# A nanobody against a nuclear transport factor 2 family protein

## The starting interface

The starting design was a 125-residue nanobody that reached its target, a nuclear transport factor 2 family protein from Betaproteobacteria, with all three complementarity-determining regions (CDRs).

Target: MHQHDEVLAAIDAYCRGVYHGDIGLLRSVFDPRAQLFAEVRGQAYFRPLDDYLAVVAGRASPASLGQAFAMKPLHIEITGEIAFAKVHCPMFDFHYIDYLSFVRQEGQWKIVNKTFTDVPVAQDRPAPLT

Starting nanobody: QVQLVESGGGSVQAGGSLRLSCVASGDTFSIAVMGWFRQAPGKEREGVAALIRSVSATYYADSVKGRFTVSLDNAKNTVYLQMNSLKPEDTALYYCAAVRIVEVLVLDAKEYNYWGQGTQVTVSA

Predicted complex (target, then binder):
Amino acid sequence: MHQHDEVLAAIDAYCRGVYHGDIGLLRSVFDPRAQLFAEVRGQAYFRPLDDYLAVVAGRASPASLGQAFAMKPLHIEITGEIAFAKVHCPMFDFHYIDYLSFVRQEGQWKIVNKTFTDVPVAQDRPAPLT
Amino acid sequence: QVQLVESGGGSVQAGGSLRLSCVASGDTFSIAVMGWFRQAPGKEREGVAALIRSVSATYYADSVKGRFTVSLDNAKNTVYLQMNSLKPEDTALYYCAAVRIVEVLVLDAKEYNYWGQGTQVTVSA
Repeated sequence: MHQHDEVLAAIDAYCRGVYHGDIGLLRSVFDPRAQLFAEVRGQAYFRPLDDYLAVVAGRASPASLGQAFAMKPLHIEITGEIAFAKVHCPMFDFHYIDYLSFVRQEGQWKIVNKTFTDVPVAQDRPAPLT
Repeated sequence: QVQLVESGGGSVQAGGSLRLSCVASGDTFSIAVMGWFRQAPGKEREGVAALIRSVSATYYADSVKGRFTVSLDNAKNTVYLQMNSLKPEDTALYYCAAVRIVEVLVLDAKEYNYWGQGTQVTVSA
């Protein structure tokens, strides 16, 4: 399906942007108004996009530390011009689960929200999730 | 909870060395980042050095690069700050800090949730 391939390409750009710490790539797939919310092991987290990009820019990327690229979508739903993706994002020995919300804008899928947490290593995240 | 206890502070002449230790206890396996901060009288608390535990990635403020080294001994749940070539400007109360989220600015004190009581370092001319 053409839309499914477009959303997959946007998810891949997001994953590679995080993996390489590529700020330009991340900006290209995020709506500038995007917000990031999380609850990680009892700690609340909120950043507007520009603050999140400053975090990414201020650290060594997973690629620069020699970590394998293992980020992948687990679930995708598309309804008209909106989409949702659940992504397994292993990074720095943490197993992040990212919920990404998308809106299609001028032929491009843009992330408008990232909500995330990490999960223990013992939790199974196979290709059919849950 | 996580408790952090610093030690190793003291007085030293300029050019000298000190090694600070920070022993972590409690729920230490959940800690993602550990950092060293310092505060001189009348100044804001500033980041000195930090380490991402899982990958041993280290970060340093420009003012201490090449002189300070942060390291971790996982067996002792202890992070160290080796401070060489000390200057009077390094005089401060030094704090150990920890946070459970890796998606943070590692030299920014606002990111950290667990703090030690601090250990004084005084460097005389």

Residues are numbered sequentially along each chain, without an antibody numbering scheme. All structures and effects on binding were computed, and none was determined by experiment.

CDR3 made most of the contacts, lying against target strand residues, including Gln43, Tyr45 and Phe94, and forming salt bridges with target Arg47 and Arg59. CDR1 met target Arg41 and Phe94, while CDR2 covered target Leu65, Phe92 and neighbouring loops. Each design carried mutations of the running best, initially this nanobody.

## Contacts along the target's strands and loops

Following Ser30Asp + Val102Gly + Asn113Ala, the target was predicted to be bound far worse than by the running best. No reliable pose emerged. Ser30 in CDR1 had contacted target Arg41, while in CDR3 Val102 had packed against target Phe92, Phe94 and Tyr96, and Asn113 had hydrogen-bonded to target Gln43. Glycine offers those rings no side chain and alanine cannot keep that bond, so either loss may have contributed.

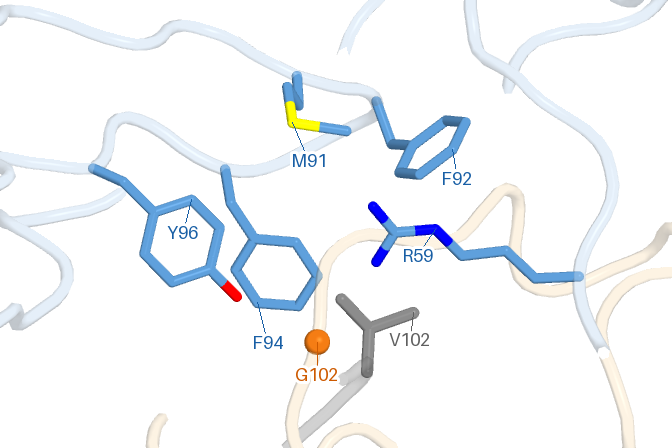
Val102Gly near target Phe92, Phe94 and Tyr96, with the old side chain in gray, the new residue in orange and target residues in blue. The close-ups each come from a single predicted structure, whose polar contacts are dashed; a bond that most other predictions lack is treated as absent in the text.

Engineered into the running best, Ser54Ile + Leu105Tyr greatly loosened predicted binding. The complex could not be modelled with confidence. Ser54 in CDR2 had hydrogen-bonded to the backbone of target Phe92, and Leu105 in CDR3 had rested on helical target Val55. Isoleucine lacks serine's hydroxyl, and tyrosine may have been too large beside the helix.

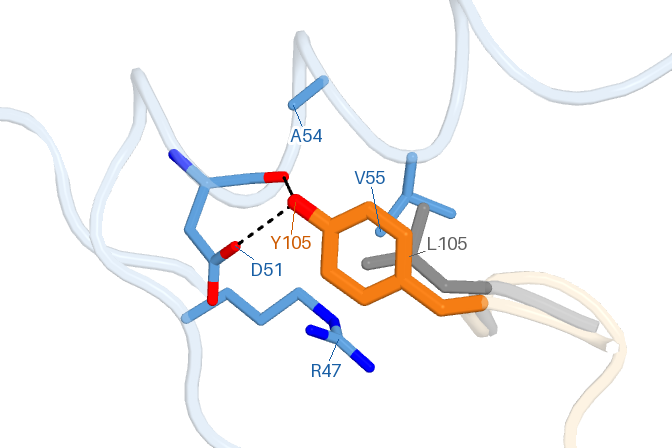
Leu105Tyr beside target Arg47, Ala54 and Val55.

With Val99Leu + Arg100Gln + Glu111Gln in CDR3, the binder appeared in the model to fall far short of the running best. Its placement was uncertain. Val99 had only grazed target Gln43, but Arg100 had packed and hydrogen-bonded at target Arg41 and Gln43, and Glu111 had paired with target Arg47. Neutral glutamine cannot form that salt bridge, a plausible part of the cost.

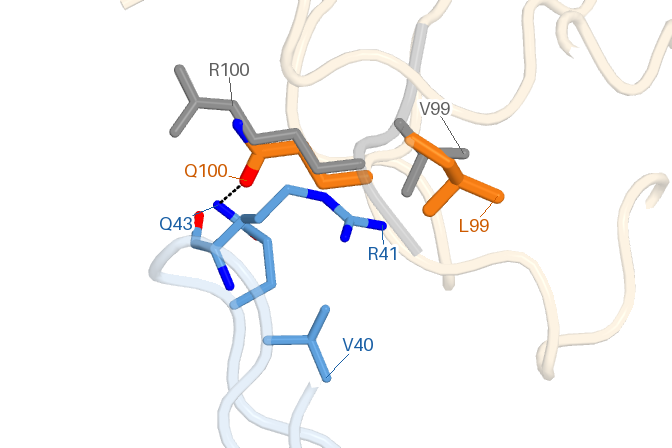
Arg100Gln + Val99Leu near target Val40, Arg41 and Gln43.

After Ala32Gly + Ser54Tyr + Asn113Ala, predicted binding was much weaker than that of the running best. Again no pose was dependable. The mutations removed the CDR1 methyl group that had touched target Phe94, put a large ring beside target Asp93 and deleted the amide that had bonded to target Gln43. Their effects could not be separated.

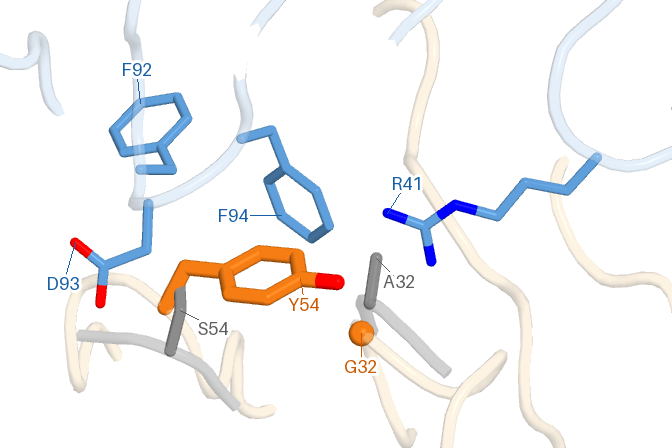
Ser54Tyr + Ala32Gly, laid onto the earlier design's pose, near target Phe92, Asp93 and Phe94.

Introducing Ser30Glu + Ala32Met into CDR1 loosened predicted binding. Glutamate might have been expected to suit target Arg41, and methionine target Phe94, but no convincing arrangement was found. Both are longer than the residues they replaced, so CDR1 may have had little spare room.

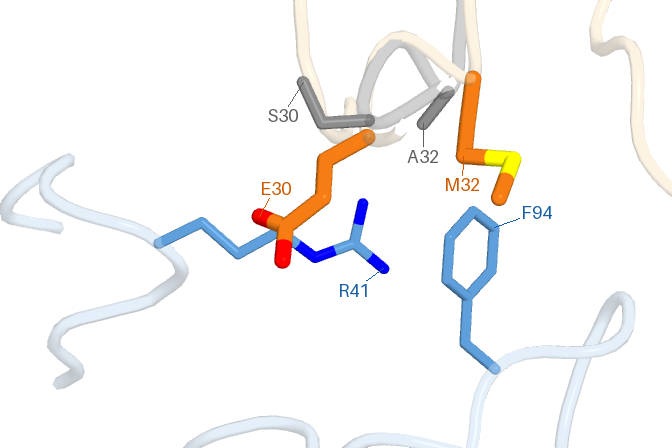
Ala32Met + Ser30Glu, laid onto the earlier design's pose, beside target Arg41 and Phe94.

Carrying Ser30Glu + Glu103Lys, the binder was predicted to underperform the running best by a wide margin. Its position was unresolved. Glu103 in CDR3 had packed on target Tyr45 and Met91 and formed a salt bridge with target Arg59. Lysine would turn that attraction into repulsion, although Ser30Glu may have shared the blame.

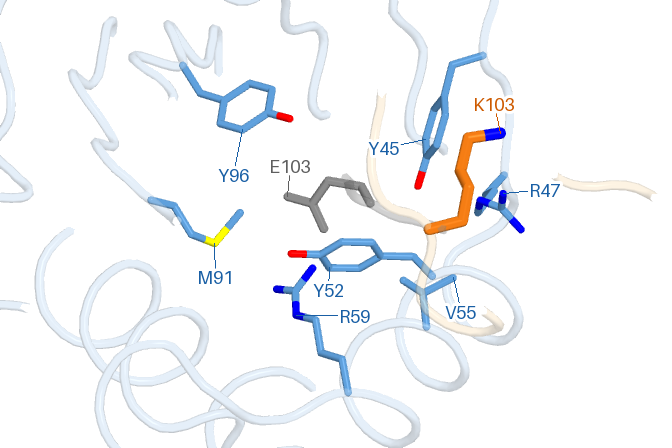
Glu103Lys, laid onto the earlier design's pose, among target Tyr45, Arg47, Arg59 and Tyr96.

## The middle of CDR3 and its surroundings

Following Val102Pro + Val104Ile, the target was predicted to be bound better than by the running best. Of valine's aromatic partners, Pro102 kept only target Phe94, and Ile104, like Val104, merely brushed target Arg47 and Val55. The gains lay next door: Ile101 reached target Phe116, and Glu103 added a backbone hydrogen bond with target Arg47 and a hydrogen bond to target Tyr96. Meanwhile Ala57, Ile101 and Glu103 lost packing on target Leu65, Gln43 and Met91, respectively. Proline restricts the backbone and may have held CDR3 in a favourable shape, though its effect was not isolated. This design became the running best.

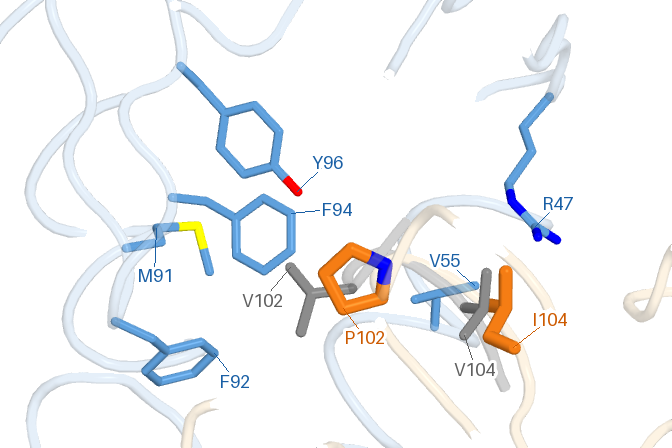
Val102Pro + Val104Ile near target Arg47, Val55, Phe92, Phe94 and Tyr96.

Built into this new running best, Tyr59Glu + Asn113Ser weakened predicted binding. Tyr59 in CDR2 had lain against target Arg59 and hydrogen-bonded to the backbone of target Ala60. Glu59 made no lasting contact despite its complementary charge, and Glu103 lost its backbone bond with target Arg47. Since Ser113 still bonded to target Gln43, the missing tyrosine was the likelier cause.

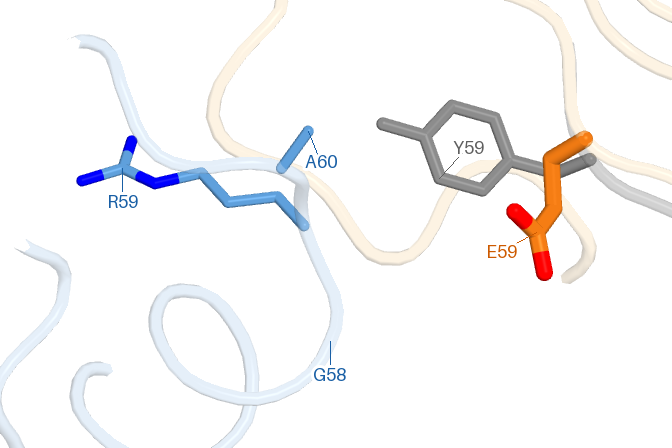
Tyr59Glu beside target Gly58, Arg59 and Ala60.

With Pro102Ala + Ile104Leu + Leu105Val in place, the binder appeared in the model to trail the running best badly. All three positions kept their target partners. Elsewhere packing shifted, with Ser30, Ser54 and binder Val55 leaving target Arg41, Asp93 and Leu65, respectively, while Ser54, Ala57 and Ile101 gained other contacts. These exchanges did not explain so large a drop, though losing proline's rigidity may have mattered.

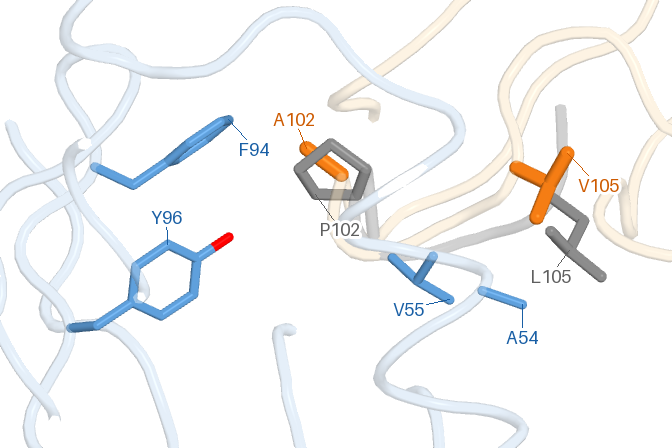
Pro102Ala + Leu105Val near target Ala54, Val55, Phe94 and Tyr96.

After Arg100Trp + Ile104Asp + Tyr114Trp in CDR3, the target was expected to be bound far worse than by the running best. No trustworthy pose resulted. Ile104 and Tyr114 had been marginal contacts, whereas Arg100 had fitted against target Arg41 and Gln43. A rigid indole may not have fitted there, and aspartate brought charge near hydrophobic target Val55.

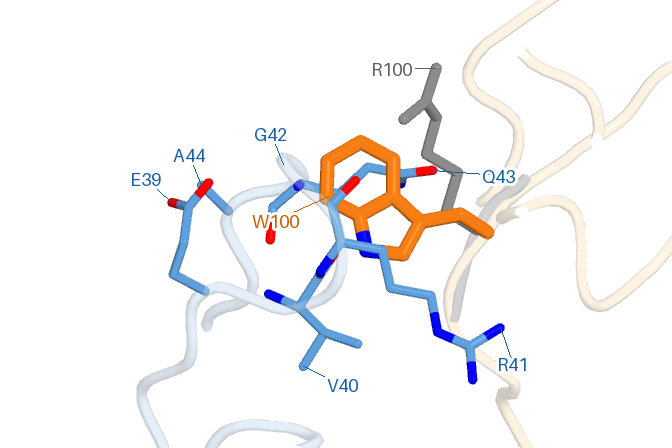
Arg100Trp, laid onto the earlier design's pose, beside target Val40, Arg41 and Gln43.

Engineered into the running best, Ala32Gln + Pro102Tyr + Glu111Leu sharply loosened predicted binding. The binding mode was left in doubt. Both small residues that had touched target Phe94 were enlarged, and leucine could not pair with target Arg47, so crowding and lost charge were both possible causes.

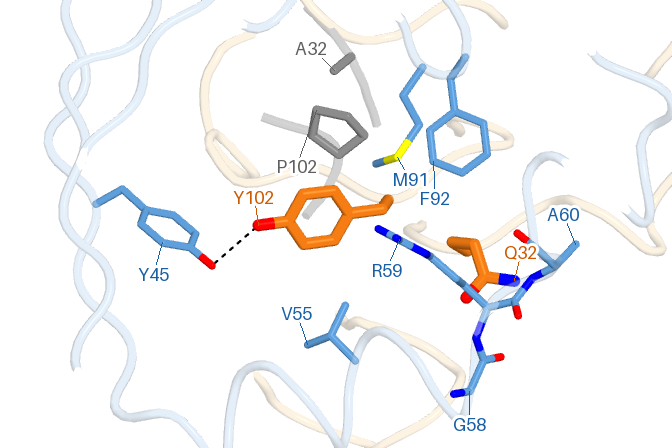
Pro102Tyr + Ala32Gln with target Tyr45, Arg59, Met91 and Phe92.

With Pro102Tyr + Ile104Tyr, the binder was predicted to perform far below the running best. It could not be placed reliably, even with Ala32 and Glu111 intact. Large rings on both sides of Glu103 may have disturbed its bonds, and the proline against target Phe94 was again absent.

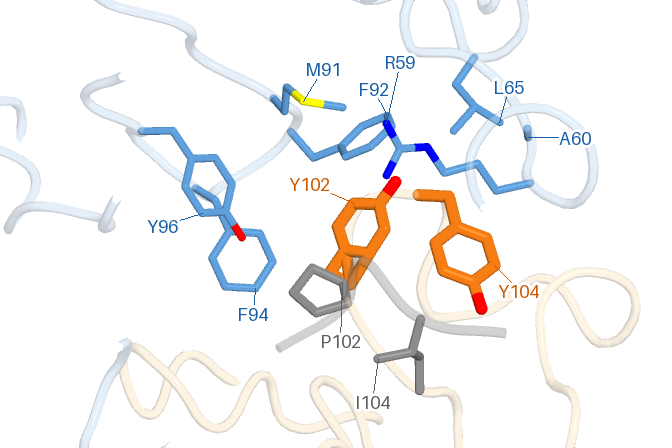
Pro102Tyr + Ile104Tyr near target Arg59, Phe92, Phe94 and Tyr96.

## The target's arginines and hydrophobic patches

Following Arg100Leu + Glu111Trp, the target was predicted to be bound far worse than by the running best. Leu100 retained the packing on target Arg41 and Gln43 and the backbone bond to Gln43, but not arginine's bond to the Arg41 backbone. Trp111 lay against target Arg47 without a salt bridge. Asn113 gained packing on target Gln43 as Ser30 lost it on Arg41. Nonpolar contact apparently could not replace the polar interactions.

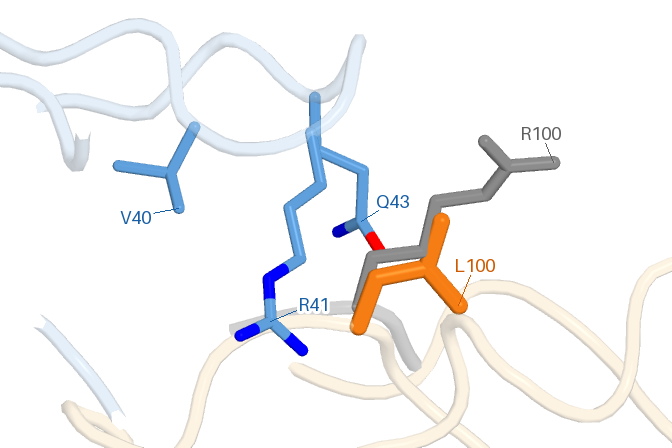
Arg100Leu beside target Val40, Arg41 and Gln43.

Added to the running best, Ile101Tyr + Leu105Arg loosened predicted binding. Tyr101 kept isoleucine's packing on target Val40, Tyr45 and Phe116 and also reached Tyr96. Arg105 still touched target Val55 but brought positive charge close to target Arg47. Glu103 lost its backbone bond and packing with target Tyr45, and Ser30 its packing on target Arg41. Repulsion or the bulkier ring may have displaced CDR3.

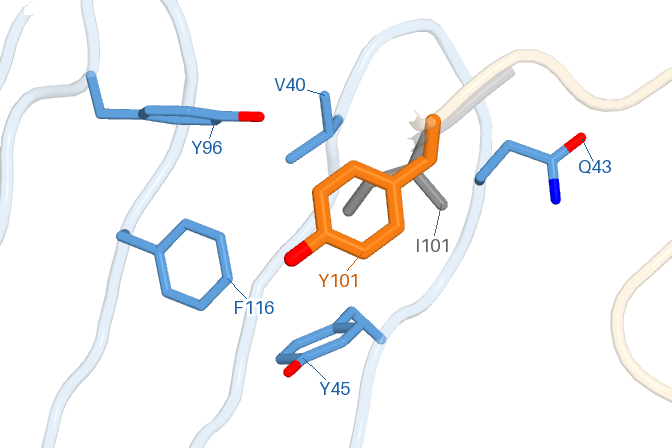
Ile101Tyr among target Val40, Tyr45, Tyr96 and Phe116.

With Ile52Met + Ala57Val + Glu111Asp in place, the binder appeared in the model to outbind the running best. In CDR2, where Ile52 and Ala57 had made no persistent contact, Met52 now packed on target Phe92 and Val57 on target Leu65. Asp111 preserved the salt bridge with target Arg47, and Glu103 gained packing on target Phe116. Fuller hydrophobic coverage without loss of charge pairing probably helped, and all three mutations were kept.

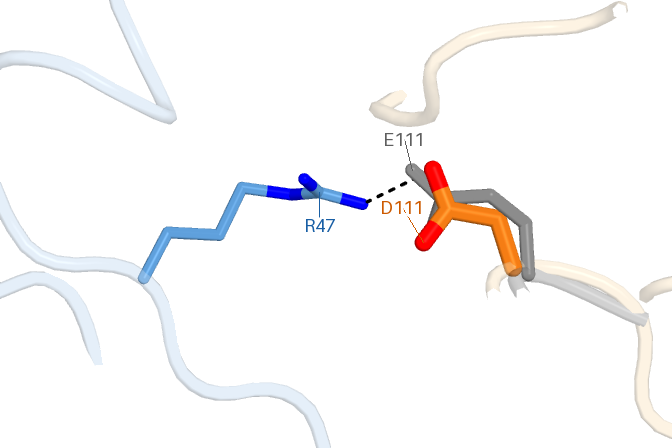
Glu111Asp beside target Arg47.

## What the target wants from a binder

The best design overall carried Ile52Met + Ala57Val + Val102Pro + Val104Ile + Glu111Asp. It was predicted to bind far better than the starting nanobody, with moderate confidence in its modelled interface.

Final nanobody: QVQLVESGGGSVQAGGSLRLSCVASGDTFSIAVMGWFRQAPGKEREGVAALMRSVSVTYYADSVKGRFTVSLDNAKNTVYLQMNSLKPEDTALYYCAAVRIPEILVLDAKDYNYWGQGTQVTVSA

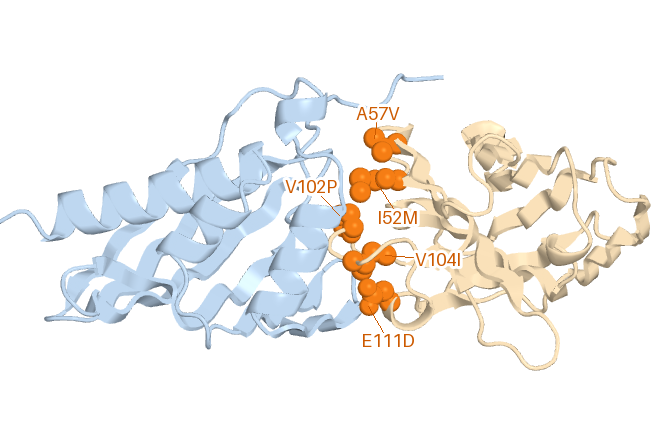
The final complex, with the target in pale blue, the binder in pale orange and side chains that differ from the start as orange spheres.

Because mutations always came in groups, preferences at single positions remained inferences. The predictions favoured a CDR3 with acidic residues at 103 and 111, facing target Arg59 and Arg47, and arginine at 100 against target Arg41 and Gln43. Between and around these, they favoured isoleucine at 101 on target Val40 and Tyr45, proline at 102 on target Phe94, aliphatic residues at 104 and 105 near target Val55, and a hydrogen-bonding residue at 113 for target Gln43.

In CDR2, the predictions favoured medium-sized hydrophobic side chains at 52, 55 and 57 over target Phe92 and Leu65, with tyrosine at 59 against target Arg59. Serine at 30 and 54 and alanine at 32 were best left alone. The models argued against designs that removed either acidic anchor, placed positive charge at 103 or 105, or introduced large aromatic rings into the middle of CDR3.